Designing a minibinder against a wheat terpene synthase domain

The binder covers a mostly helical surface, part nonpolar and part charged, on a terpene synthase metal-binding domain-containing protein from Triticum (wheat). All structures and outcomes here are computed predictions, not laboratory measurements.

Target sequence: MEMLRTFENIEAEMPANTNYDIAHLKKAVQNNVTGYLEEAKWSHRNHKPSFVDQVKLTSLNIGVPTICVSMMAGMSDAMMKPALKWAASVPDVVISVGKISRFMNDIGAFERRKCKGDLASTVECYINEYNVTTEVAITKIVALIEQEWKTLNQARFENHLLPALQQFISLAISTTFFYGNRNDVYTHSAHMQWTIERLFLKNM

Starting binder, with three helices: SLPGFSPELLKRIFTARGYLIIFGIQDPETKARMRAELNEAIAAGSVEGLVELNDKFFDIQAEDREANQ

Predicted starting complex, target first:
């Protein structure tokens, strides 16, 4: 019942559109919820995932695939069905947006909460797995974020569904600016802000 | 404002993210308070208010996970 309530609340924020097959949004919400339940099982068992496993799960359960599917309701009628099917397939570019969002969130949260601990963060998973300093872990994660931006930039030149890709890129930009401005992430990621501006905002 | 975004799109993004974060909270009283806060932010209609609430919600989620280990 709680999953149904969550879906209904998200659906209520959608624009009306009879060409939008709502089954894709329902499935995306179900997948997101399943990811949260899996993460809760890790916490309950006090399981310490590897960095790779933490990233794999939590880059998806941050909500990006669900939001990307919901955003396709804004596509033109001609593009709606192919864009919706593409977003629902969780392509590599959607995964890249999810990783950017997860990493930016976790760096910001770690800086706000480092004396309180956050065992679910990708920063702490990296520190624990590789036995490195906080600065080394954050430097690596910033490099991973930049790698994902390069993946998104390359996809712009290779993709036949460019209007949908632009929405996914816009989501990544919005999360980067909101997380960076509000959580002082730019103290650790000034190069990333300059890279985003150079690659995506200067050319607009 | 951010390039390429309408206020309506931003509101939808952060509203949906708010609901998804609330679902991940294990403590029922915390969920109830977060729902009330989200409803107030939606009614106020401010992008900035929704963004601030999302940041608060991520912090609450981290605390909820730690409390339930």
């Amino acid at each position: 019942m709680e999953m149904l309530r969550t879906f209904e609340n998200i659906e209520a924020e959608m624009p009306a559109n009879t060409n939008y097959d709502i089954a894709h949004l329902k499935k995306a919400v179900q997948n997101n919820v399943t990811g949260y339940l899996e993460e809760a099982k890790w916490s309950h068992r006090n399981h310490k995932p590897s960095f790779v496993d933490q990233v794999k799960l939590t880059s998806l359960n941050i909500g990006v695939p669900t939001i990307c599917v919901s955003m396709m309701a804004g596509m033109s009628d001609a593009m709606m069905k192919p864009a919706l099917k593409w977003a629902a397939s969780v392509p590599d570019v959607v995964i890249s947006v999810g990783k950017i969002s997860r990493f930016m969130n976790d760096i910001g949260a770690f800086e706000r909460r480092k004396c309180k601990g956050d065992l679910a963060s990708t920063v702490e998973c990296y520190i624990n797995e590789y036995n490195v300093t906080t600065e080394v872990a954050i430097t690596k994660i910033v490099a991973l974020i930049e790698q994902e931006w390069k993946t998104l930039n390359q996809a712009r030149f290779e993709n036949h569904l460019l209007p949908a890709l632009q929405q996914f890129i816009s989501l990544a930009i919005s999360t980067t600016f909101f997380y960076g401005n509000r959580n002082d992430v730019y103290t650790h990621s000034a190069h990333m802000q300059w890279t985003i501006e150079r690659l995506f905002l200067k050319n607009m | 404002s951010l390039p390429g975004f309408s206020p309506e799109l931003l509101k939808r993004i952060f509203t949906a993210r708010g609901y998804l974060i609330i679902f991940g909270i294990q403590d029922p009283e915390t969920k109830a308070r977060m729902r009330a806060e989200l409803n107030e932010a939606i009614a106020a209609g401010s992008v900035e208010g929704l963004v601030e609430l999302n940041d608060k919600f991520f912090d609450i989620q981290a605390e909820d996970r730690e409390a339930n280990q």

Each round alters the working design, the best binder so far. Swaps always name binder residues.

In helix 3, Asp55 grazes the target's Tyr179 and Arg182, while Arg65 forms a salt bridge with target Glu39. What is the net effect of p.Asp55Tyr/p.Arg65Lys? A predicted gain, so both swaps are kept. Tyr55 packs against the target's Phe178 and Tyr179 and hydrogen-bonds to Thr175, while Lys65 preserves the bridge. The added aromatic contact probably helps, though neither swap is tested alone.

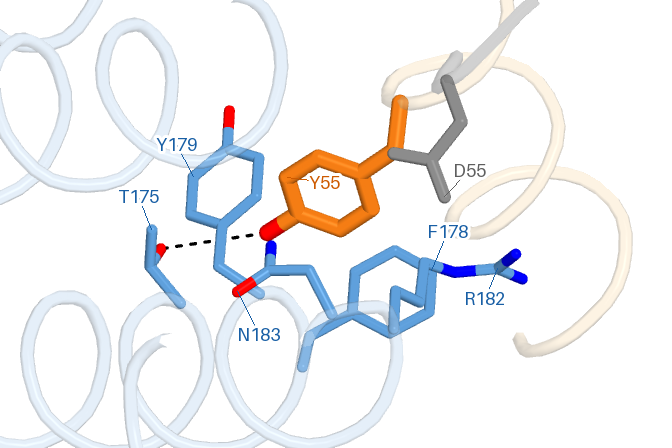
The p.Asp55Tyr swap near Thr175, Phe178 and Tyr179, with the old side chain gray, the new one orange and target residues blue. In every panel, a dashed line is a polar contact in that particular model; only those that persist from model to model count as bonds in the text.

In helix 1, Leu20 rests on the target's Ile10, Asn32 and Thr66, and Ile21 brushes Tyr36. Is p.Leu20Gln/p.Ile21Val likely to gain or lose affinity? It is predicted to lose. The binder shifts, Gln20 hydrogen-bonds to the target's Asn32 and Tyr36, and Val21 makes no lasting contact. Burying a polar amide may cost more than those bonds repay.

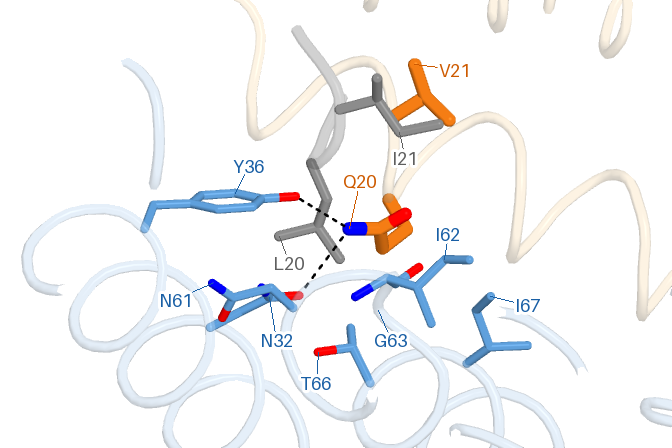
The p.Leu20Gln/p.Ile21Val swaps near target Asn32, Tyr36 and Thr66.

Arg17, in helix 1, lies against the target's Ile67 and hydrogen-bonds to the Ile62 backbone. Asp59, in helix 3, pairs with target Arg112. Does p.Arg17Tyr/p.Asp59Tyr improve binding? No, predicted binding falls sharply, and no reliable arrangement emerges. Removing either charged group could be responsible.

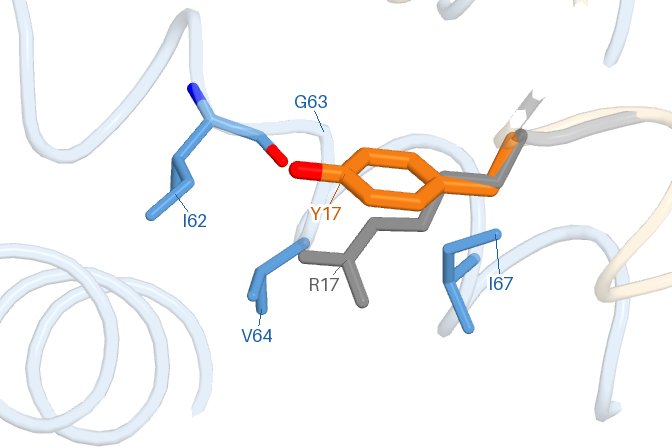
The p.Arg17Tyr swap, overlaid on the earlier pose, near target Ile62 and Ile67.

Glu52, in helix 3, forms a salt bridge with the target's Arg182. Is it true that p.Glu52Tyr would impair recognition? True, according to the prediction, which leaves the binder's placement uncertain. Neutral tyrosine presumably cannot replace the charge pairing.

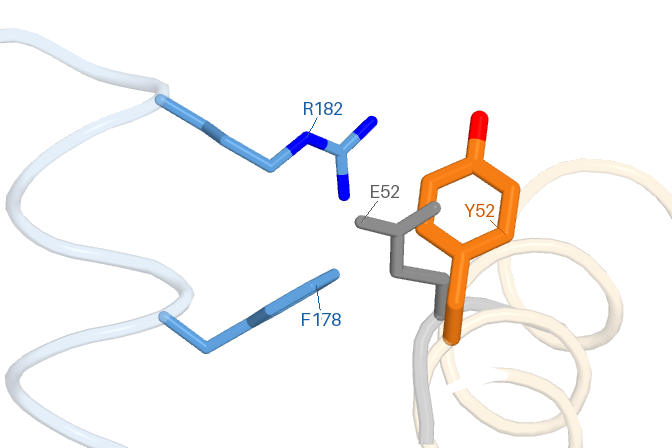
The p.Glu52Tyr swap near target Phe178 and Arg182.

Leu9, in helix 1, only skims the target's Pro15, Ala73 and Gly74. What is the net effect of p.Leu9Glu? A gain in modelled binding, and the swap joins the working design. Glu9 has no stable partner, although binder Phe5 picks up the target's Ser170 and Leu171. The contacts offer no clear explanation.

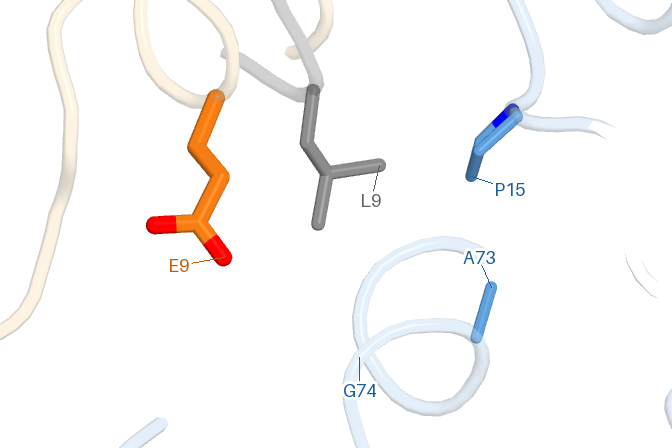
The p.Leu9Glu swap near target Pro15, Ala73 and Gly74.

Arg17 now touches the target's Ile67 and hydrogen-bonds to Tyr179, while Glu63, in helix 3, pairs with target Arg113. Should p.Arg17Val/p.Glu63Asn raise or lower affinity? It is expected to lower it greatly, with no dependable binding position. Valine lacks arginine's reach and asparagine lacks glutamate's charge, so either may contribute.

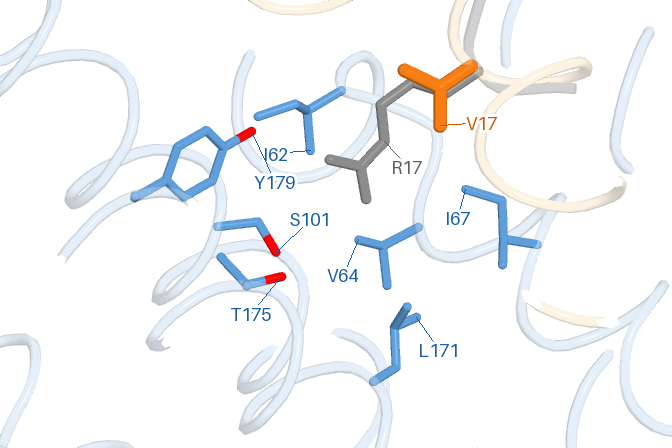
The p.Arg17Val swap, overlaid on the earlier pose, near target Ile67 and Tyr179.

Phe23, in helix 1, sits against the target's Glu2, Met3, Thr6 and Val33. Does p.Phe23Leu bind better than the working design? Yes, predicted binding improves greatly, and the swap is carried forward. Leu23 keeps all those partners except Met3. A smaller, still nonpolar side chain may fit more comfortably between these target helices.

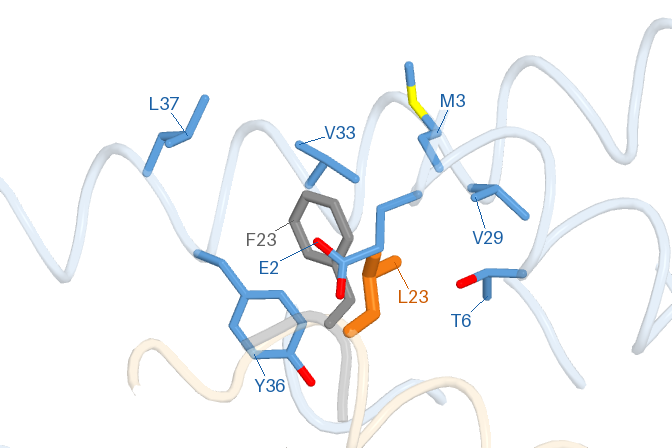
The p.Phe23Leu swap near target Glu2, Met3, Thr6 and Val33.

Arg12, in helix 1, lies along the target's Glu13 and Pro15. Would p.Arg12Trp impair recognition? Yes, severely in the model, which cannot settle on a placement. A flexible, positive side chain probably suits this acidic spot better than a rigid ring.

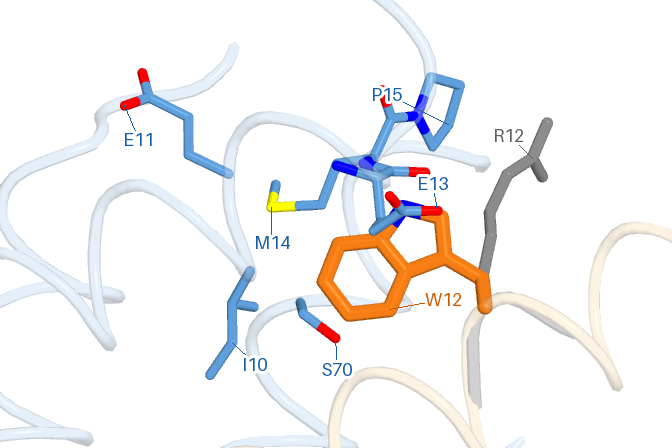
The p.Arg12Trp swap, overlaid on the earlier pose, near target Glu13 and Pro15.

Ile21 and the helix 3 residue Gln61 both just reach the target's Tyr36. What does p.Ile21Trp/p.Gln61Leu do to binding overall? It brings a large predicted loss, with no trustworthy complex. Tryptophan may crowd the site, but the two effects cannot be separated.

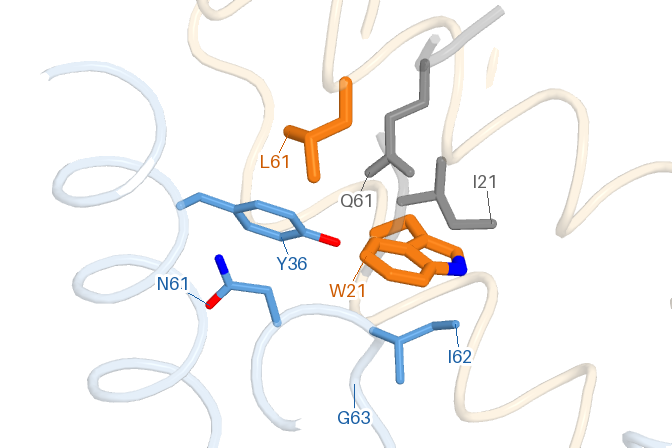
The p.Ile21Trp/p.Gln61Leu swaps near target Tyr36 and Ile62.

Arg35, in helix 2, bridges to the target's Glu2 but also sits near its like-charged Arg5. Is p.Arg35Met likely to gain or lose affinity? A loss is predicted. Met35 merely grazes target Asn9, suggesting that the bridge is worth more than relief from the repulsion.

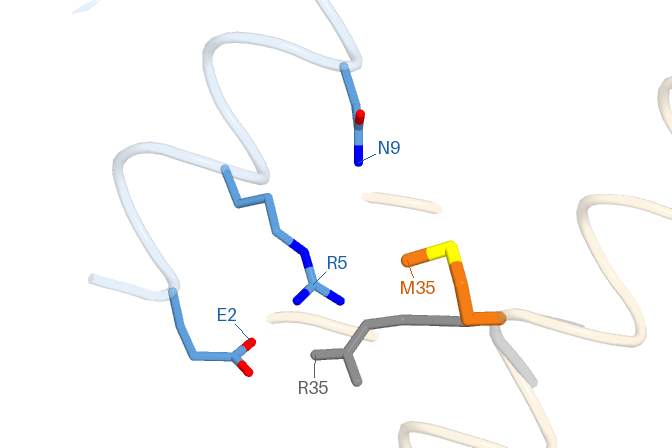
The p.Arg35Met swap near target Glu2, Arg5 and Asn9.

Phe14, in helix 1, contacts the target's Thr175. Does p.Phe14Leu improve binding? No, computed binding declines. Leu14 touches target Phe178 instead, and perhaps fills the space less well than the ring.

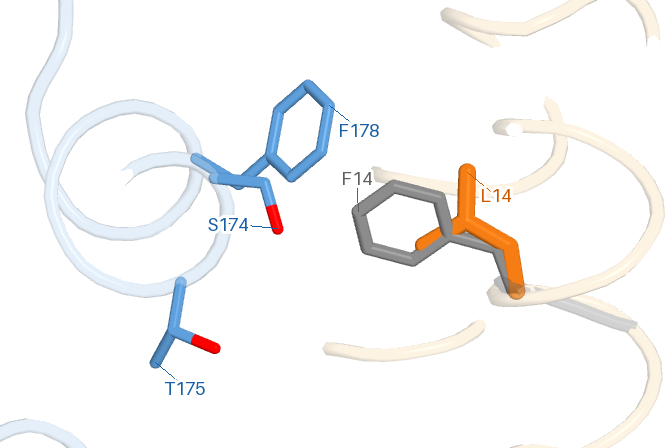
The p.Phe14Leu swap near target Thr175 and Phe178.

Arg35 and Lys65 pair with the target's Glu2 and Glu39, respectively. Is it true that p.Arg35Gln/p.Lys65Val would weaken recognition? True, as modelled. Gln35 finds no regular partner, and Val65 makes a backbone hydrogen bond with target Ser43. Both salt bridges disappear, a plausible cause.

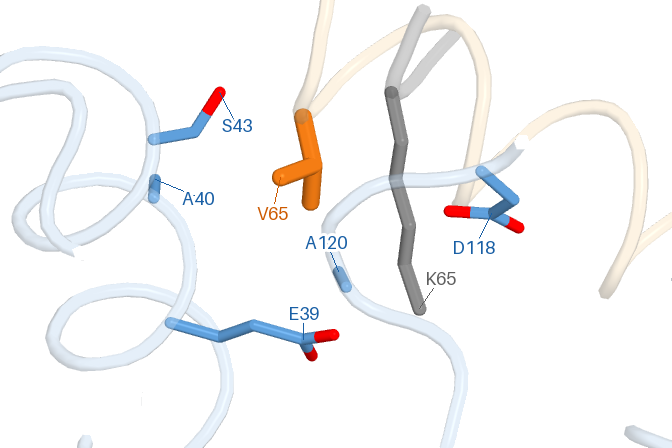
The p.Lys65Val swap near target Glu39 and Ser43.

Gly24, in helix 1, lightly meets the target's Tyr36. Tyr55 packs against target Phe178 and Tyr179, hydrogen-bonding to the latter's backbone. What is the net effect of p.Gly24Trp/p.Tyr55Ile? A large predicted loss, leaving the binder's position unresolved. Added bulk at 24 or the missing ring at 55 could explain it.

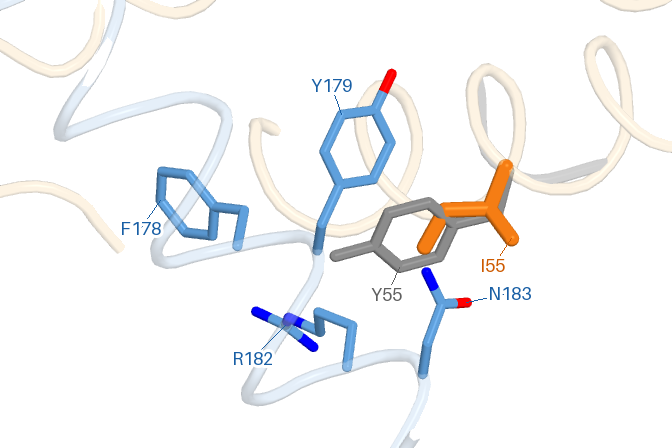
The p.Tyr55Ile swap, overlaid on the earlier pose, near target Phe178 and Tyr179.

With Tyr55 on that same aromatic patch, would p.Tyr55Lys alone gain or lose affinity? It is expected to lose. Lys55 hardly reaches the target's Arg112, Phe178 and Arg182. It gives up the ring's packing and brings positive charge near arginines, both probably unfavorable.

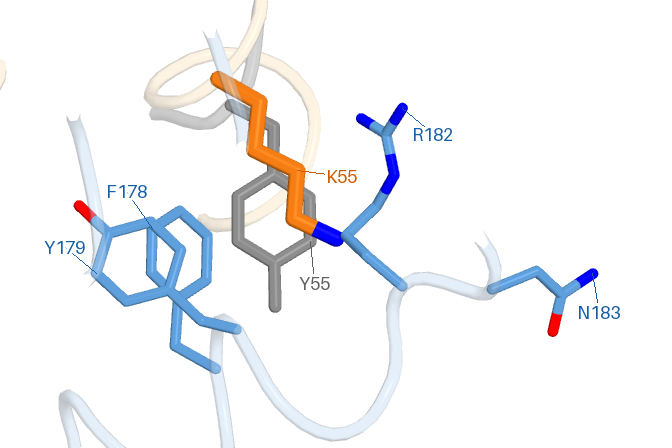
The p.Tyr55Lys swap near target Phe178, Tyr179 and Arg182.

Arg17 rests on the target's Ile67 and Thr175, and Glu63 still pairs with target Arg113. Is binding better with p.Arg17Ala/p.Glu63Lys? No, it is predicted to be far worse, with no convincing placement. Alanine may leave a gap, and lysine may repel Arg113.

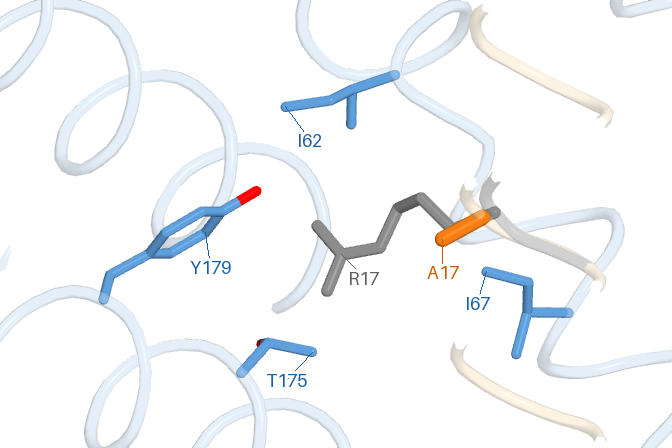
The p.Arg17Ala swap, overlaid on the earlier pose, near target Ile67 and Thr175.

Asp59 holds its salt bridge to the target's Arg112. Would p.Asp59Val impair recognition? Yes, the predicted damage is large. Val59 makes no persistent contact, the binder moves, and helix 1 loses contacts with the target's Ile10 and Pro15. The bridge appears to help anchor the whole binder.

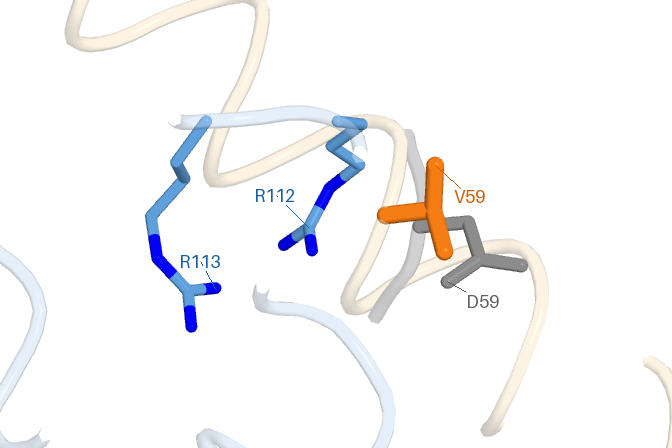
The p.Asp59Val swap near target Arg112 and Arg113.

Arg12 touches the target's Glu13 and Pro15, whereas Val51, in helix 3, has no consistent partner. What is the net effect of p.Arg12Trp/p.Val51Trp? A large computed loss. Trp12 extends to the target's Ser70 and Met71, and Trp51 meets Phe178 and Tyr179, but binder Ile13 and Arg17 lose packing. Since p.Arg12Trp alone fares badly too, it is the likelier cause.

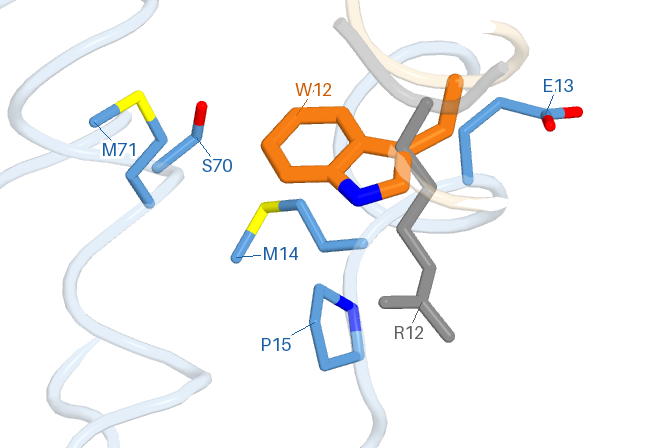
The p.Arg12Trp swap near target Glu13, Pro15, Ser70 and Met71.

Ala16, in helix 1, contacts the target's Ile10. Should p.Ala16Leu raise or lower affinity? Neither, as predicted affinity roughly holds, and the swap is not kept. Leu16 adds the target's Thr66 and Ile67, but binder Leu20 loses Ile10, so the changes may cancel.

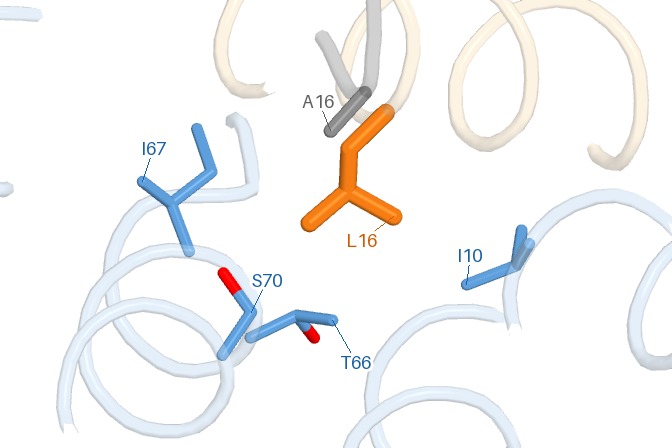
The p.Ala16Leu swap near target Ile10, Thr66 and Ile67.

The best design overall carries p.Leu9Glu/p.Phe23Leu/p.Asp55Tyr/p.Arg65Lys. It has a confidently modelled interface and is predicted to bind far better than the starting binder.

Final sequence: SLPGFSPEELKRIFTARGYLIILGIQDPETKARMRAELNEAIAAGSVEGLVELNYKFFDIQAEDKEANQ

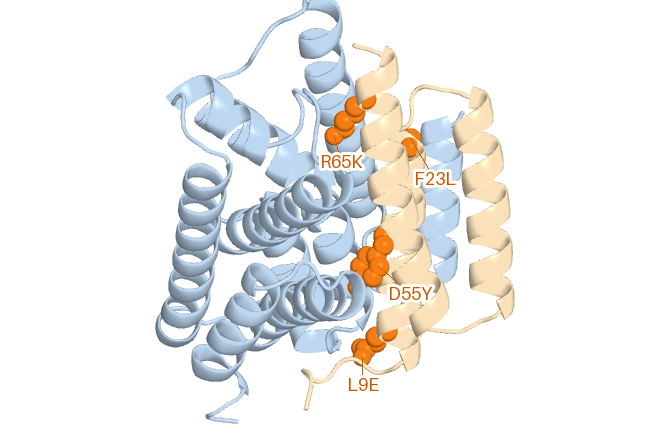
The final complex, target pale blue and binder pale orange, with side chains changed from the start as orange spheres.

The predictions favor a binder with well-fitted nonpolar packing supported by complementary charges. On helix 1, they prefer leucine at 23 against the target's Thr6 and Val33, phenylalanine at 14 by Thr175, and arginine at 12 by Glu13. Binder Leu20 and Arg17 also look worth keeping, though they are only changed alongside other residues. Position 16 accepts alanine or leucine, and glutamate beats leucine at 9 for unclear reasons. On helix 3, tyrosine at 55 suits the target's Phe178 and Tyr179.

The favored charge pairs join binder Asp59, Glu52 and Arg35 to target Arg112, Arg182 and Glu2, respectively. Paired swaps give weaker support for an acid at 63 facing the target's Arg113 and a base at 65 facing its Glu39. The predictions argue against breaking these bridges, placing lysine at 55 or tryptophan at 12, and, less certainly, adding bulk at 21 or 24.